# Mutational analysis of a nanobody against a bAvd-like domain-containing protein

The target was a bacterial bAvd-like domain-containing protein.

Target sequence: MAQAEHLPIYKASYDLCLYLEQVVQGFSRYHKYSLGADLRDGARRVLKLVVRANSRRDKAPVLLEIREEAEELKVVLRLCQDVKAFPNFNSFEHAIRQMTEIAKQNEGWLKSQRQDHGQSRRAMPEGPATPGVP

Starting nanobody sequence: EVQLVESGGGLVQPGRSLTLSCAASGFTVSTYPMTWYRQAPGKQRELVAFIYRRTTHYADSVKGRFTISRDNAKNSIYLQMNSLRPEDTALYYCAALKRGGSVLGGDADYWGQGTQVTVSS

Predicted starting complex, target first:
């Protein structure tokens, strides 16, 4: 039934979850169970919400929730970098780039959802296969 | 109207303790990274501590001596300062950091006026 794993935003969210599991294992003990736990939990919530959005007819409320979770996760990522929880800049940069991509896809999905509620999708462009782009 | 009001500063002898309070109005402290900064005369403002969600963090110079906390019911944060030293003398500011902003850069949406802490014999 749920075909969420075929969505680009699902794959991006799932990959971020896996990445943060690995990176947070390398955090110091001081950070691992504080900021690190926040990172892992936040990424999992985004993934769960993507699955939920895929299963709902009216997706906008869930997509707005994804937007807020993504913004909060970016806050935690920045805090982690500022306190040197990440082992290097590249590990932070990878995480923030992935979260930014998820947020971008979510905004496209939200825009597509709102356009569909206002009228038909018409002959939608066959652009990049993101869940938030028609 | 948004306000952050610090209190609890004063003159104390080395080795003593103070508790700073920061009462917020116009926004909810639990939704922001909340910070304490301090600035001594002629020096740049520096991070003392922050609290966000379940996480606290401290500058190396205060670890083990200072504790930041948050009371969501009173919409306030606190800084318990133990074992005070003359080098802790500064004007202490409470701040609400911008979402996505740099904590080290002091990129805050809201600032308090500051409360003076002076540690001298």
């Amino acid at each position: 039934m749920a075909q969420a794993e075929h969505l680009p935003i699902y794959k991006a969210s799932y990959d971020l979850c896996l990445y943060l599991e690995q990176v947070v294992q390398g955090f110091s003990r001081y950070h691992k169970y504080s900021l690190g736990a926040d990172l892992r939990d936040g990424a999992r919530r985004v993934l769960k919400l993507v699955v939920r959005a895929n299963s709902r007819r009216d997706k906008a409320p869930v997509l707005l929730e994804i937007r807020e979770e993504a913004e909060e996760l970016k806050v935690v990522l920045r805090l982690c970098q500022d306190v040197k929880a990440f082992p290097n800049f590249n590990s932070f940069e990878h995480a923030i780039r992935q979260m930014t991509e998820i947020a971008k896809q979510n905004e496209g999905w939200l825009k597509s959802q709102r356009q569909d509620h206002g009228q038909s999708r018409r002959a939608m462009p066959e652009g990049p296969a993101t869940p938030g782009v028609p | 109207e948004v306000q952050l009001v610090e209190s609890g500063g004063g003159l104390v002898q080395p080795g003593r303790s103070l508790t700073l309070s920061c009462a917020a109005s116009g926004f909810t402290v639990s939704t922001y990274p909340m910070t304490w900064y301090r600035q001594a005369p002629g020096k740049q403002r520096e991070l003392v501590a922050f609290i966000y969600r379940r996480t606290t963090h401290y500058a190396d110079s205060v670890k083990g001596r200072f504790t930041i906390s948050r009371d969501n019911a009173k919409n306030s944060i606190y800084l318990q300062m133990n074992s005070l030293r003359p080098e802790d003398t500064a004007l202490y500011y409470c701040a609400a950091l911008k979402r996505g902003g740099s904590v080290l850069g002091g990129d805050a949406d809201y600032w308090g006026q500051g409360t003076q802490v002076t540690v001298s014999s």

All structures and changes in binding described here were computed, not measured.

## CDR2 and the target's acidic residues

The first design, T55L/R99L/S102D, was predicted to bind more weakly than the starting nanobody, which remained the incumbent. Binder Thr55 had hydrogen-bonded to target Asp38, Arg99 had formed a salt bridge with target Glu68, and Ser102 had hydrogen-bonded to target Asp82. The mutant could not be placed reliably. Leucine side chains cannot make such polar bonds, and an aspartate might repel Asp82, but the effects were not separable.

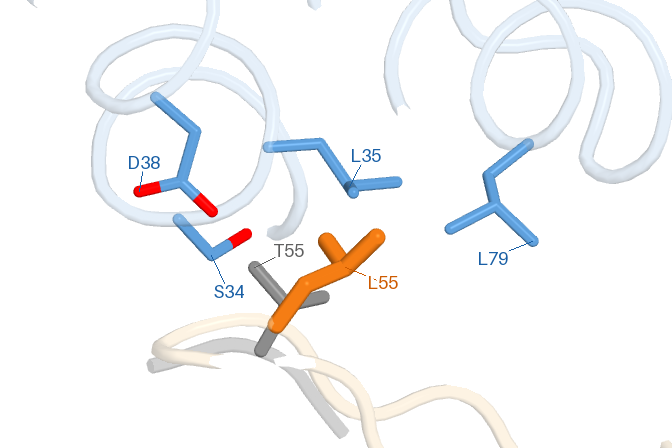
T55L overlaid on the incumbent's pose, with the old side chain in gray, the new one in orange, and target Ser34, Leu35, Asp38 and Leu79 in blue. In every panel, a dashed line is a polar contact in that particular model; the text follows the consensus of the predictions, so the two can differ.

Predicted binding was greatly reduced by F50M/R53T/T55D. In the incumbent, Phe50 rested against target Leu79 and Val83, Arg53 paired with target Glu72, and Thr55 contacted target Ser34, Leu35 and Asp38. No dependable pose emerged for the mutant. Removing a positive charge and adding a negative one probably suited this acidic surface poorly, although the missing aromatic ring may also have mattered.

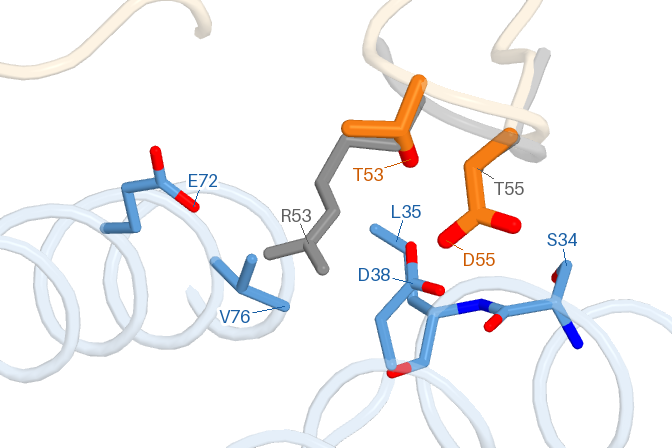
T55D and R53T superimposed on the incumbent's pose, with target Ser34, Leu35, Asp38, Glu72 and Val76.

R53M/T55N/S102T was computed to be strongly unfavorable. Its binding geometry was uncertain, so it was unclear whether the new asparagine and threonine preserved the hydrogen bonds to target Asp38 and Asp82. Methionine retained much of the length of binder Arg53 but not the charge that had paired with target Glu72, one plausible source of the loss.

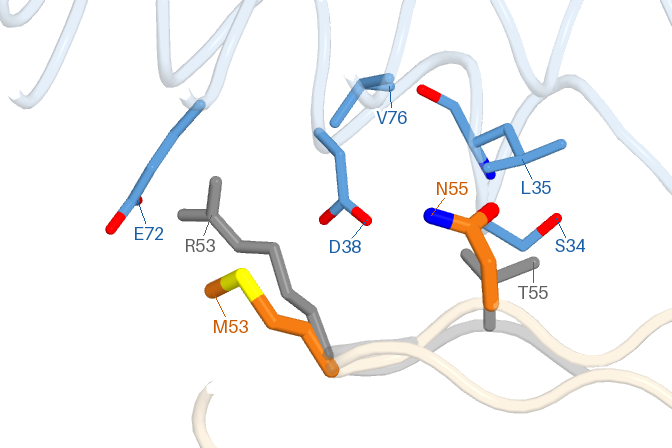
T55N and R53M laid onto the incumbent's pose near target Ser34, Leu35, Asp38, Glu72 and Val76.

The single mutation R53N was predicted to destabilize the complex. Neutral asparagine could not reproduce the salt bridge from binder Arg53 to target Glu72. Although the new contacts could not be assigned, this design isolated the position and suggested that it needed a long, positively charged side chain.

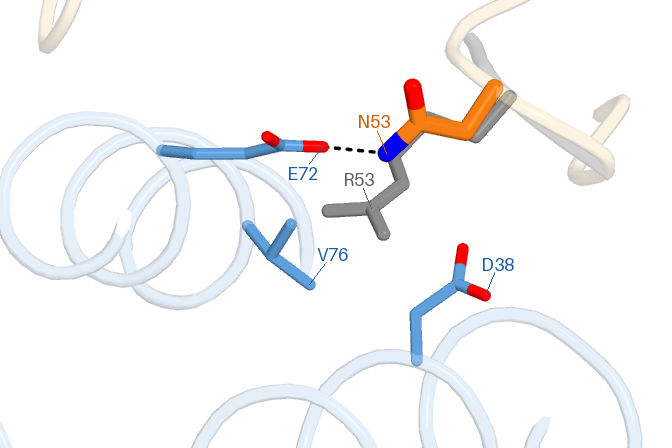
R53N with target Asp38, Glu72 and Val76.

## CDR3 and the flanks of CDR2

With R99L alone, the nanobody was predicted to bind much more tightly, and this design became the incumbent. Binder Arg99 had paired with target Glu68 and lain against Val75, whereas the leucine only grazed target Glu71 and Val75. The nanobody shifted, bringing its Phe50, Tyr52 and Arg53 against target Val75, Glu72 and Glu68, respectively. Meanwhile, Phe50 left target Val83, and Tyr52 left target Val76 and Leu79. The leucine's own contacts did not explain the gain, which may have come from the repositioning. The result also implicated T55L, S102D or both in the first design's loss.

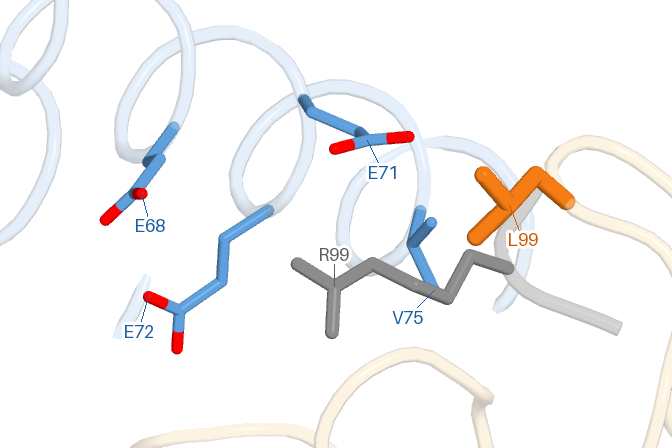
R99L with target Glu68, Glu71, Glu72 and Val75.

T56H left predicted binding essentially unchanged and was not retained. Threonine and histidine alike made only glancing contact with target Leu35 and Asp38, consistent with a peripheral position. Elsewhere, binder Tyr52 regained target Leu79, while Phe50 lost target Val75 and Arg53 lost its packing on target Glu68 and a salt bridge to Glu69. These changes may have offset one another.

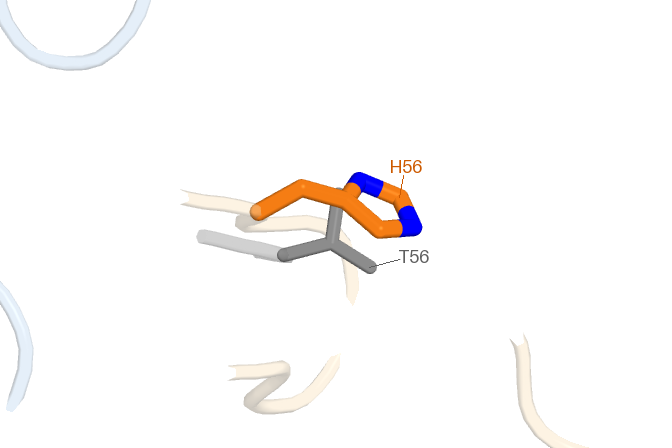
T56H, with no target residue near enough to be drawn.

The design carrying F50M/T56S/G100A was predicted to bind far more weakly than the incumbent. Binder Phe50 had packed against target Val75 and Leu79, whereas Thr56 lay at the margin and Gly100 merely brushed target Val75 and Arg78. The mutant had no trustworthy pose. Loss of the ring was a likely contributor, although replacing glycine could also have restricted the CDR3 backbone.

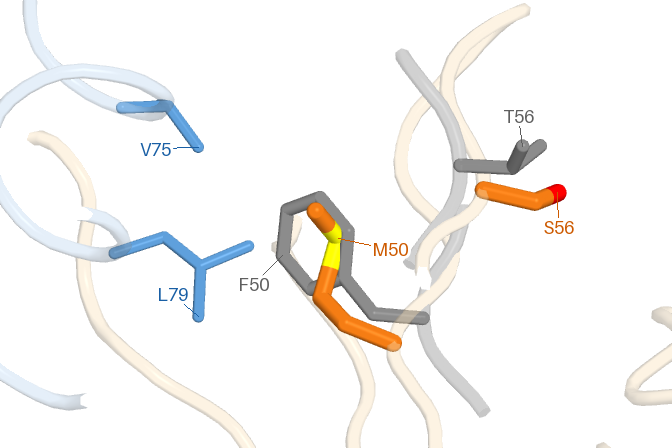
F50M and T56S with target Val75 and Leu79.

## The aromatic residues of CDR2

Y52F/H57Y/L99R improved predicted binding and became the incumbent. Binder His57 had contacted target Leu35 and Leu79; the larger tyrosine kept these and also reached target Tyr30, His31 and Val83. Binder Phe52 lay against target Glu72 and Val75 as Tyr52 had. The restored Arg99 recovered target Val75 and its salt bridge to Glu68, which binder Arg53 relinquished. Broader aromatic packing at position 57 was a plausible cause, but no mutation was isolated. The design was favored despite undoing R99L, so the leucine's benefit may have depended on its background or been outweighed.

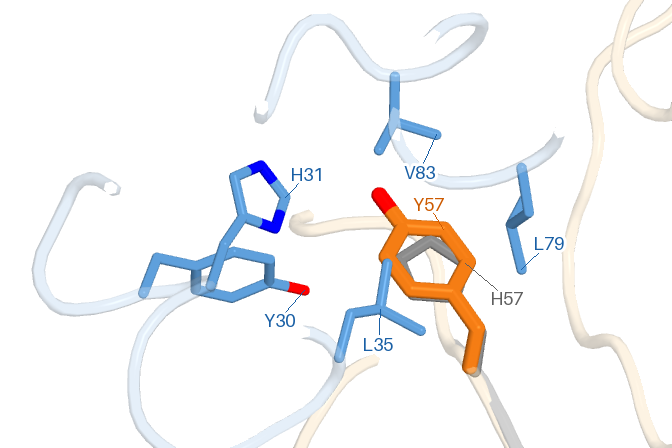
H57Y with target Tyr30, His31, Leu35, Leu79 and Val83.

F52Y/Y57F/R99L was computed to be unfavorable. Without the hydroxyl, binder Phe57 kept most of the tyrosine's packing but lost target Tyr30, and the backbone hydrogen bond between binder Tyr58 and Tyr30 also disappeared. Binder Leu99 contacted target Glu71 in place of Glu68 and Val75, while position 52 kept its partners. Either the release of Tyr30 or the missing salt bridge could have accounted for the result.

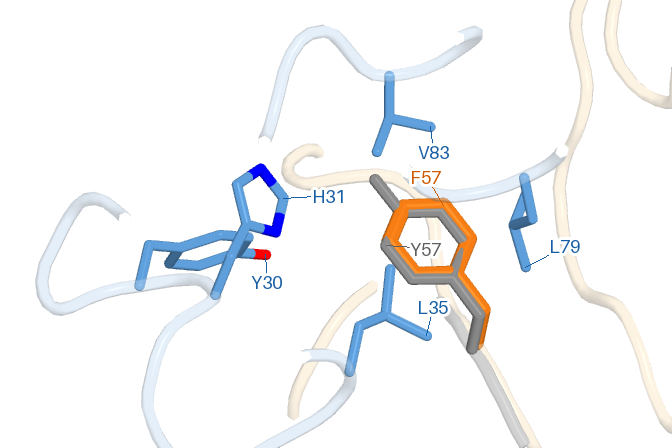
Y57F with target Tyr30, His31, Leu35, Leu79 and Val83.

## The tip of CDR2 and its surroundings

R53D/R54I/Y58G was predicted to destabilize the complex severely. In the incumbent, Arg53 and Arg54 both formed salt bridges with target Glu69 and Glu72, and Tyr58 made its backbone hydrogen bond to target Tyr30. The mutant could not be positioned with confidence. Turning the loop tip from positive to negative probably caused repulsion from the glutamates, and glycine may have loosened the adjoining strand.

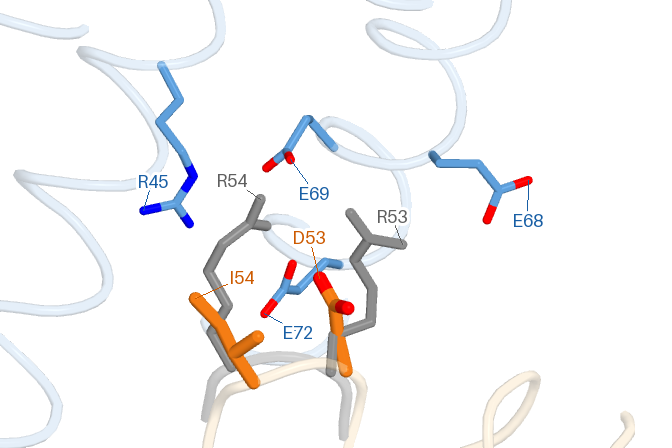
R53D and R54I overlaid on the incumbent's pose, with target Arg45, Glu68, Glu69 and Glu72.

The design carrying R54K/L104V/G105R was predicted to bind more tightly and replaced the incumbent. Binder Arg54 had reached target Glu69 and Glu72, but sat close to the like-charged target Arg45. Lysine instead lay against target Asp38 and paired with Asp41. Binder Val104 kept the leucine's packing on target Asp82 without its backbone hydrogen bond, and position 105 made no persistent contact before or after. Relief of repulsion at position 54 was a reasonable explanation, although the CDR3 mutations, including the added positive charge, could have contributed.

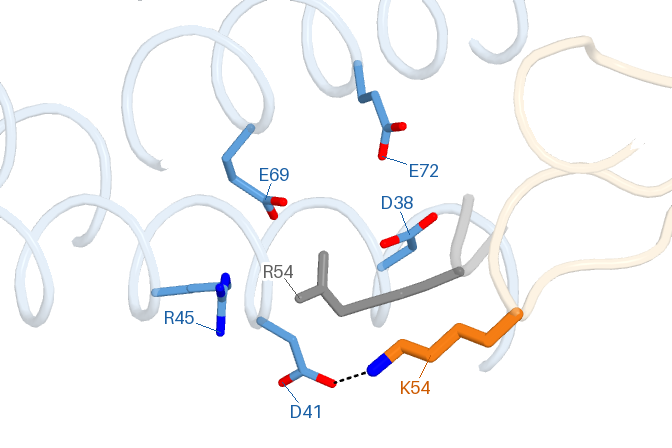
R54K with target Asp38, Asp41, Arg45, Glu69 and Glu72.

Predicted binding was reduced by V29I/F52Y/Y57H. The smaller histidine at binder position 57 retained target Tyr30 and Val83 but lost His31. Binder Tyr52 stayed against target Val75, Val76 and Leu79 but lost Glu72, and neither residue at binder position 29 engaged the target steadily. Thinner packing at the aromatic positions was the most evident candidate cause.

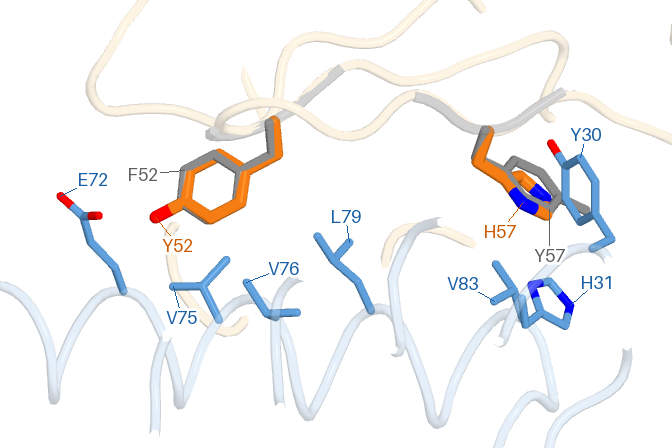
F52Y and Y57H with target Tyr30, His31, Glu72, Val75, Val76, Leu79 and Val83.

R53N, tested alone on this incumbent, was computed to be strongly unfavorable. Binder Arg53 had formed salt bridges with target Asp38, Glu69 and Glu72, whereas asparagine kept only packing against Glu72. The nanobody moved, and its Lys54 paired with target Glu69 but came close to Arg45. Binder Phe50 also lost target Leu35, and Phe52 lost target Val76 and Leu79. The arginine thus appeared to hold the loop in place as well as complement the target's charge.

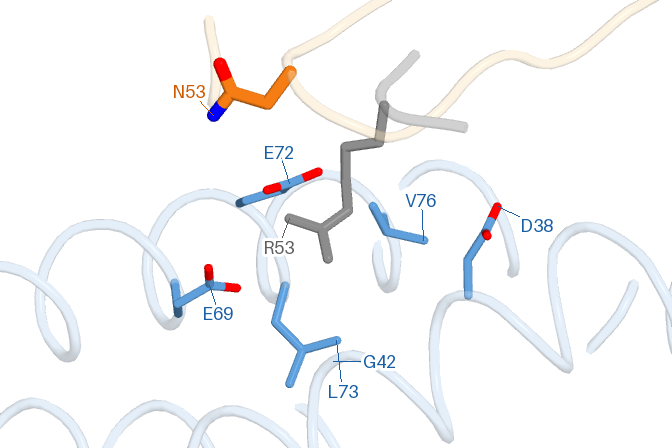
R53N with target Asp38, Gly42, Glu69, Glu72, Leu73 and Val76.

## The target helix from Glu68 to Val83

With P33L/Y58H/R99Y, the nanobody was predicted to bind much more weakly. Binder Tyr99 kept target Val75 and reached Pro131 and Val133 near the target's C terminus, but gave up the Glu68 salt bridge. Binder Leu33 retained target Leu79 without the proline's contact with Val75, while His58 preserved the backbone bond to target Tyr30. In the altered pose, binder Arg53 lost target Asp38 and Glu69, and Lys54 approached target Arg45. The new packing apparently did not compensate for the disrupted charge pairing.

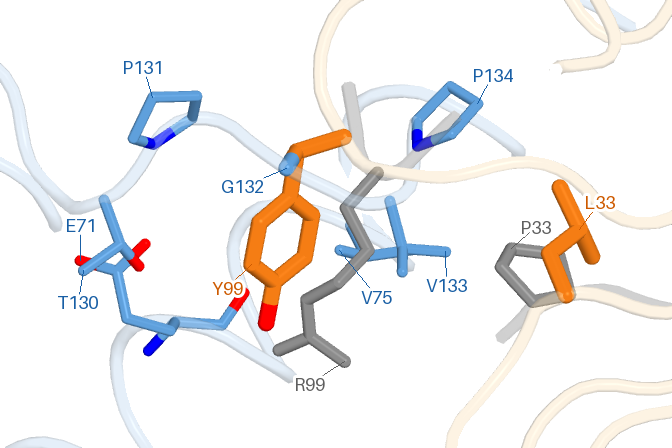
R99Y and P33L with target Glu71, Val75 and the segment from Thr130 to Pro134.

F50S alone sharply reduced predicted binding. Binder Phe50 had covered a hydrophobic patch formed by target Leu35, Leu79 and Val83. No reliable arrangement was found for the mutant, but a small, polar serine would be expected to leave this patch poorly filled. The result supported a need for nonpolar bulk here and was consistent with the losses of both designs containing F50M, where the ring was also absent.

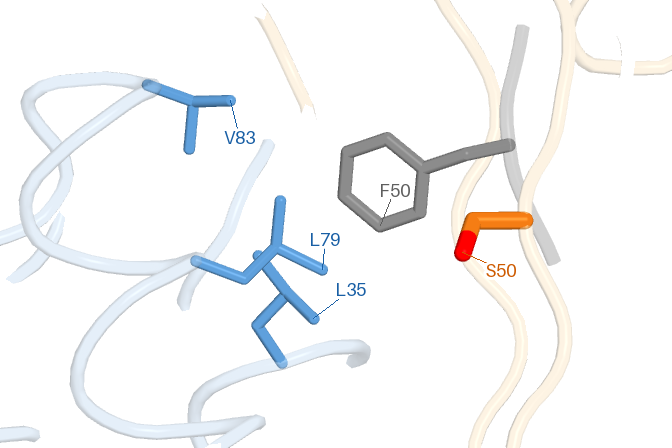
F50S with target Leu35, Leu79 and Val83.

Y58F/R99N/V104Y was predicted to destabilize the complex greatly. Binder Asn99 only skimmed target Glu71, abandoning the arginine's contacts with Glu68 and Val75, and binder Phe58 no longer bonded to target Tyr30. Binder Tyr104 added a backbone hydrogen bond to target Asp82. However, the nanobody was displaced, and its Phe50, Phe52 and Arg53 lost packing against target Leu35, Leu79 and Asp38, respectively. These scattered losses probably outweighed the new bond.

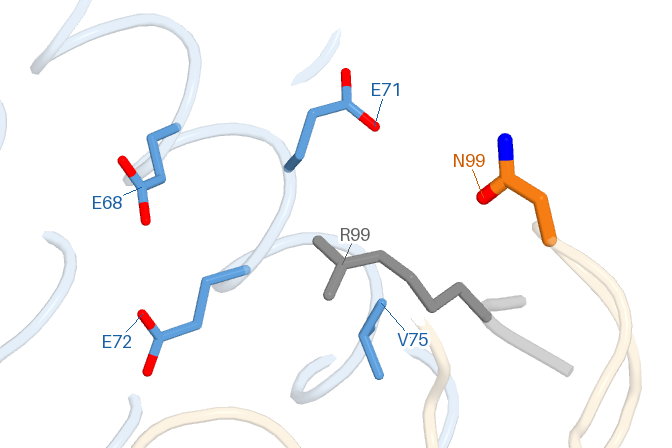
R99N with target Glu68, Glu71, Glu72 and Val75.

F52Y/R99L/V104L was computed to be highly unfavorable, and the incumbent was kept. Binder Tyr52 lost target Val76 and Leu79, and Leu99 lost the salt bridge to target Glu68, although Leu104 regained a backbone bond to target Asp82. As the pose changed, binder Phe50 moved from target Leu35 to Val75, and Arg53 from target Asp38 to Glu68. A similar movement had accompanied the favorable R99L design, suggesting that its value depended on the surrounding residues, though the other mutations could also have caused this loss.

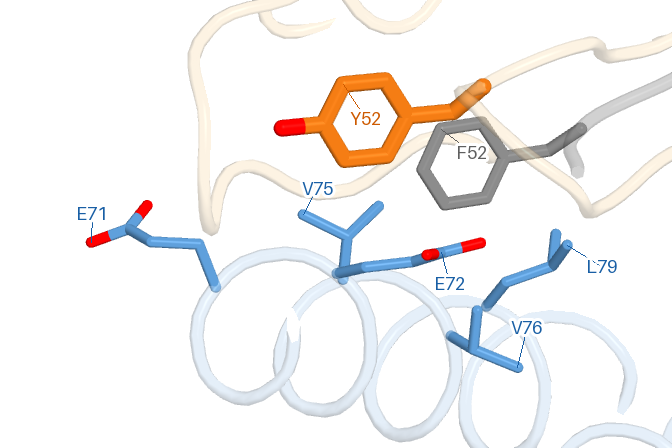
F52Y with target Glu71, Glu72, Val75, Val76 and Leu79.

## The whole interface

The best design carried Y52F/R54K/H57Y/L104V/G105R and was predicted to bind far more tightly than the starting nanobody, with a confidently modelled interface.

Final nanobody sequence: EVQLVESGGGLVQPGRSLTLSCAASGFTVSTYPMTWYRQAPGKQRELVAFIFRKTTYYADSVKGRFTISRDNAKNSIYLQMNSLRPEDTALYYCAALKRGGSVVRGDADYWGQGTQVTVSS

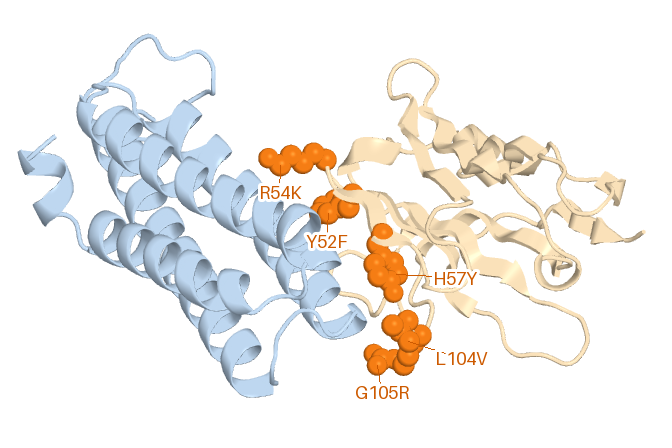
The final complex, with the target in pale blue, the binder in pale orange and the side chains that differ from the start as orange spheres.

The predictions favored a binder with positive charges facing the target's acidic residues and aromatic rings over its hydrophobic helical surface. Single mutations gave the clearest support to binder Arg53, paired with target Asp38, Glu69 and Glu72, and to binder Phe50, against target Leu35, Leu79 and Val83. Evidence from combined mutations favored binder Phe52 over target Val75, Val76 and Leu79, Tyr57 beside target Tyr30 and His31, and Lys54 paired with target Asp41. Binder residues 102 to 104 contacted target Asp82, but their preferences were not isolated.

At binder position 99, leucine was favored in the starting background, yet every design that replaced arginine once Phe52 and Tyr57 were present was computed to be unfavorable, always alongside other mutations. The predictions argued against neutral or acidic residues at position 53 and a small polar residue at position 50. More tentatively, they disfavored acidic side chains beside the target's carboxylates and positive charge near target Arg45.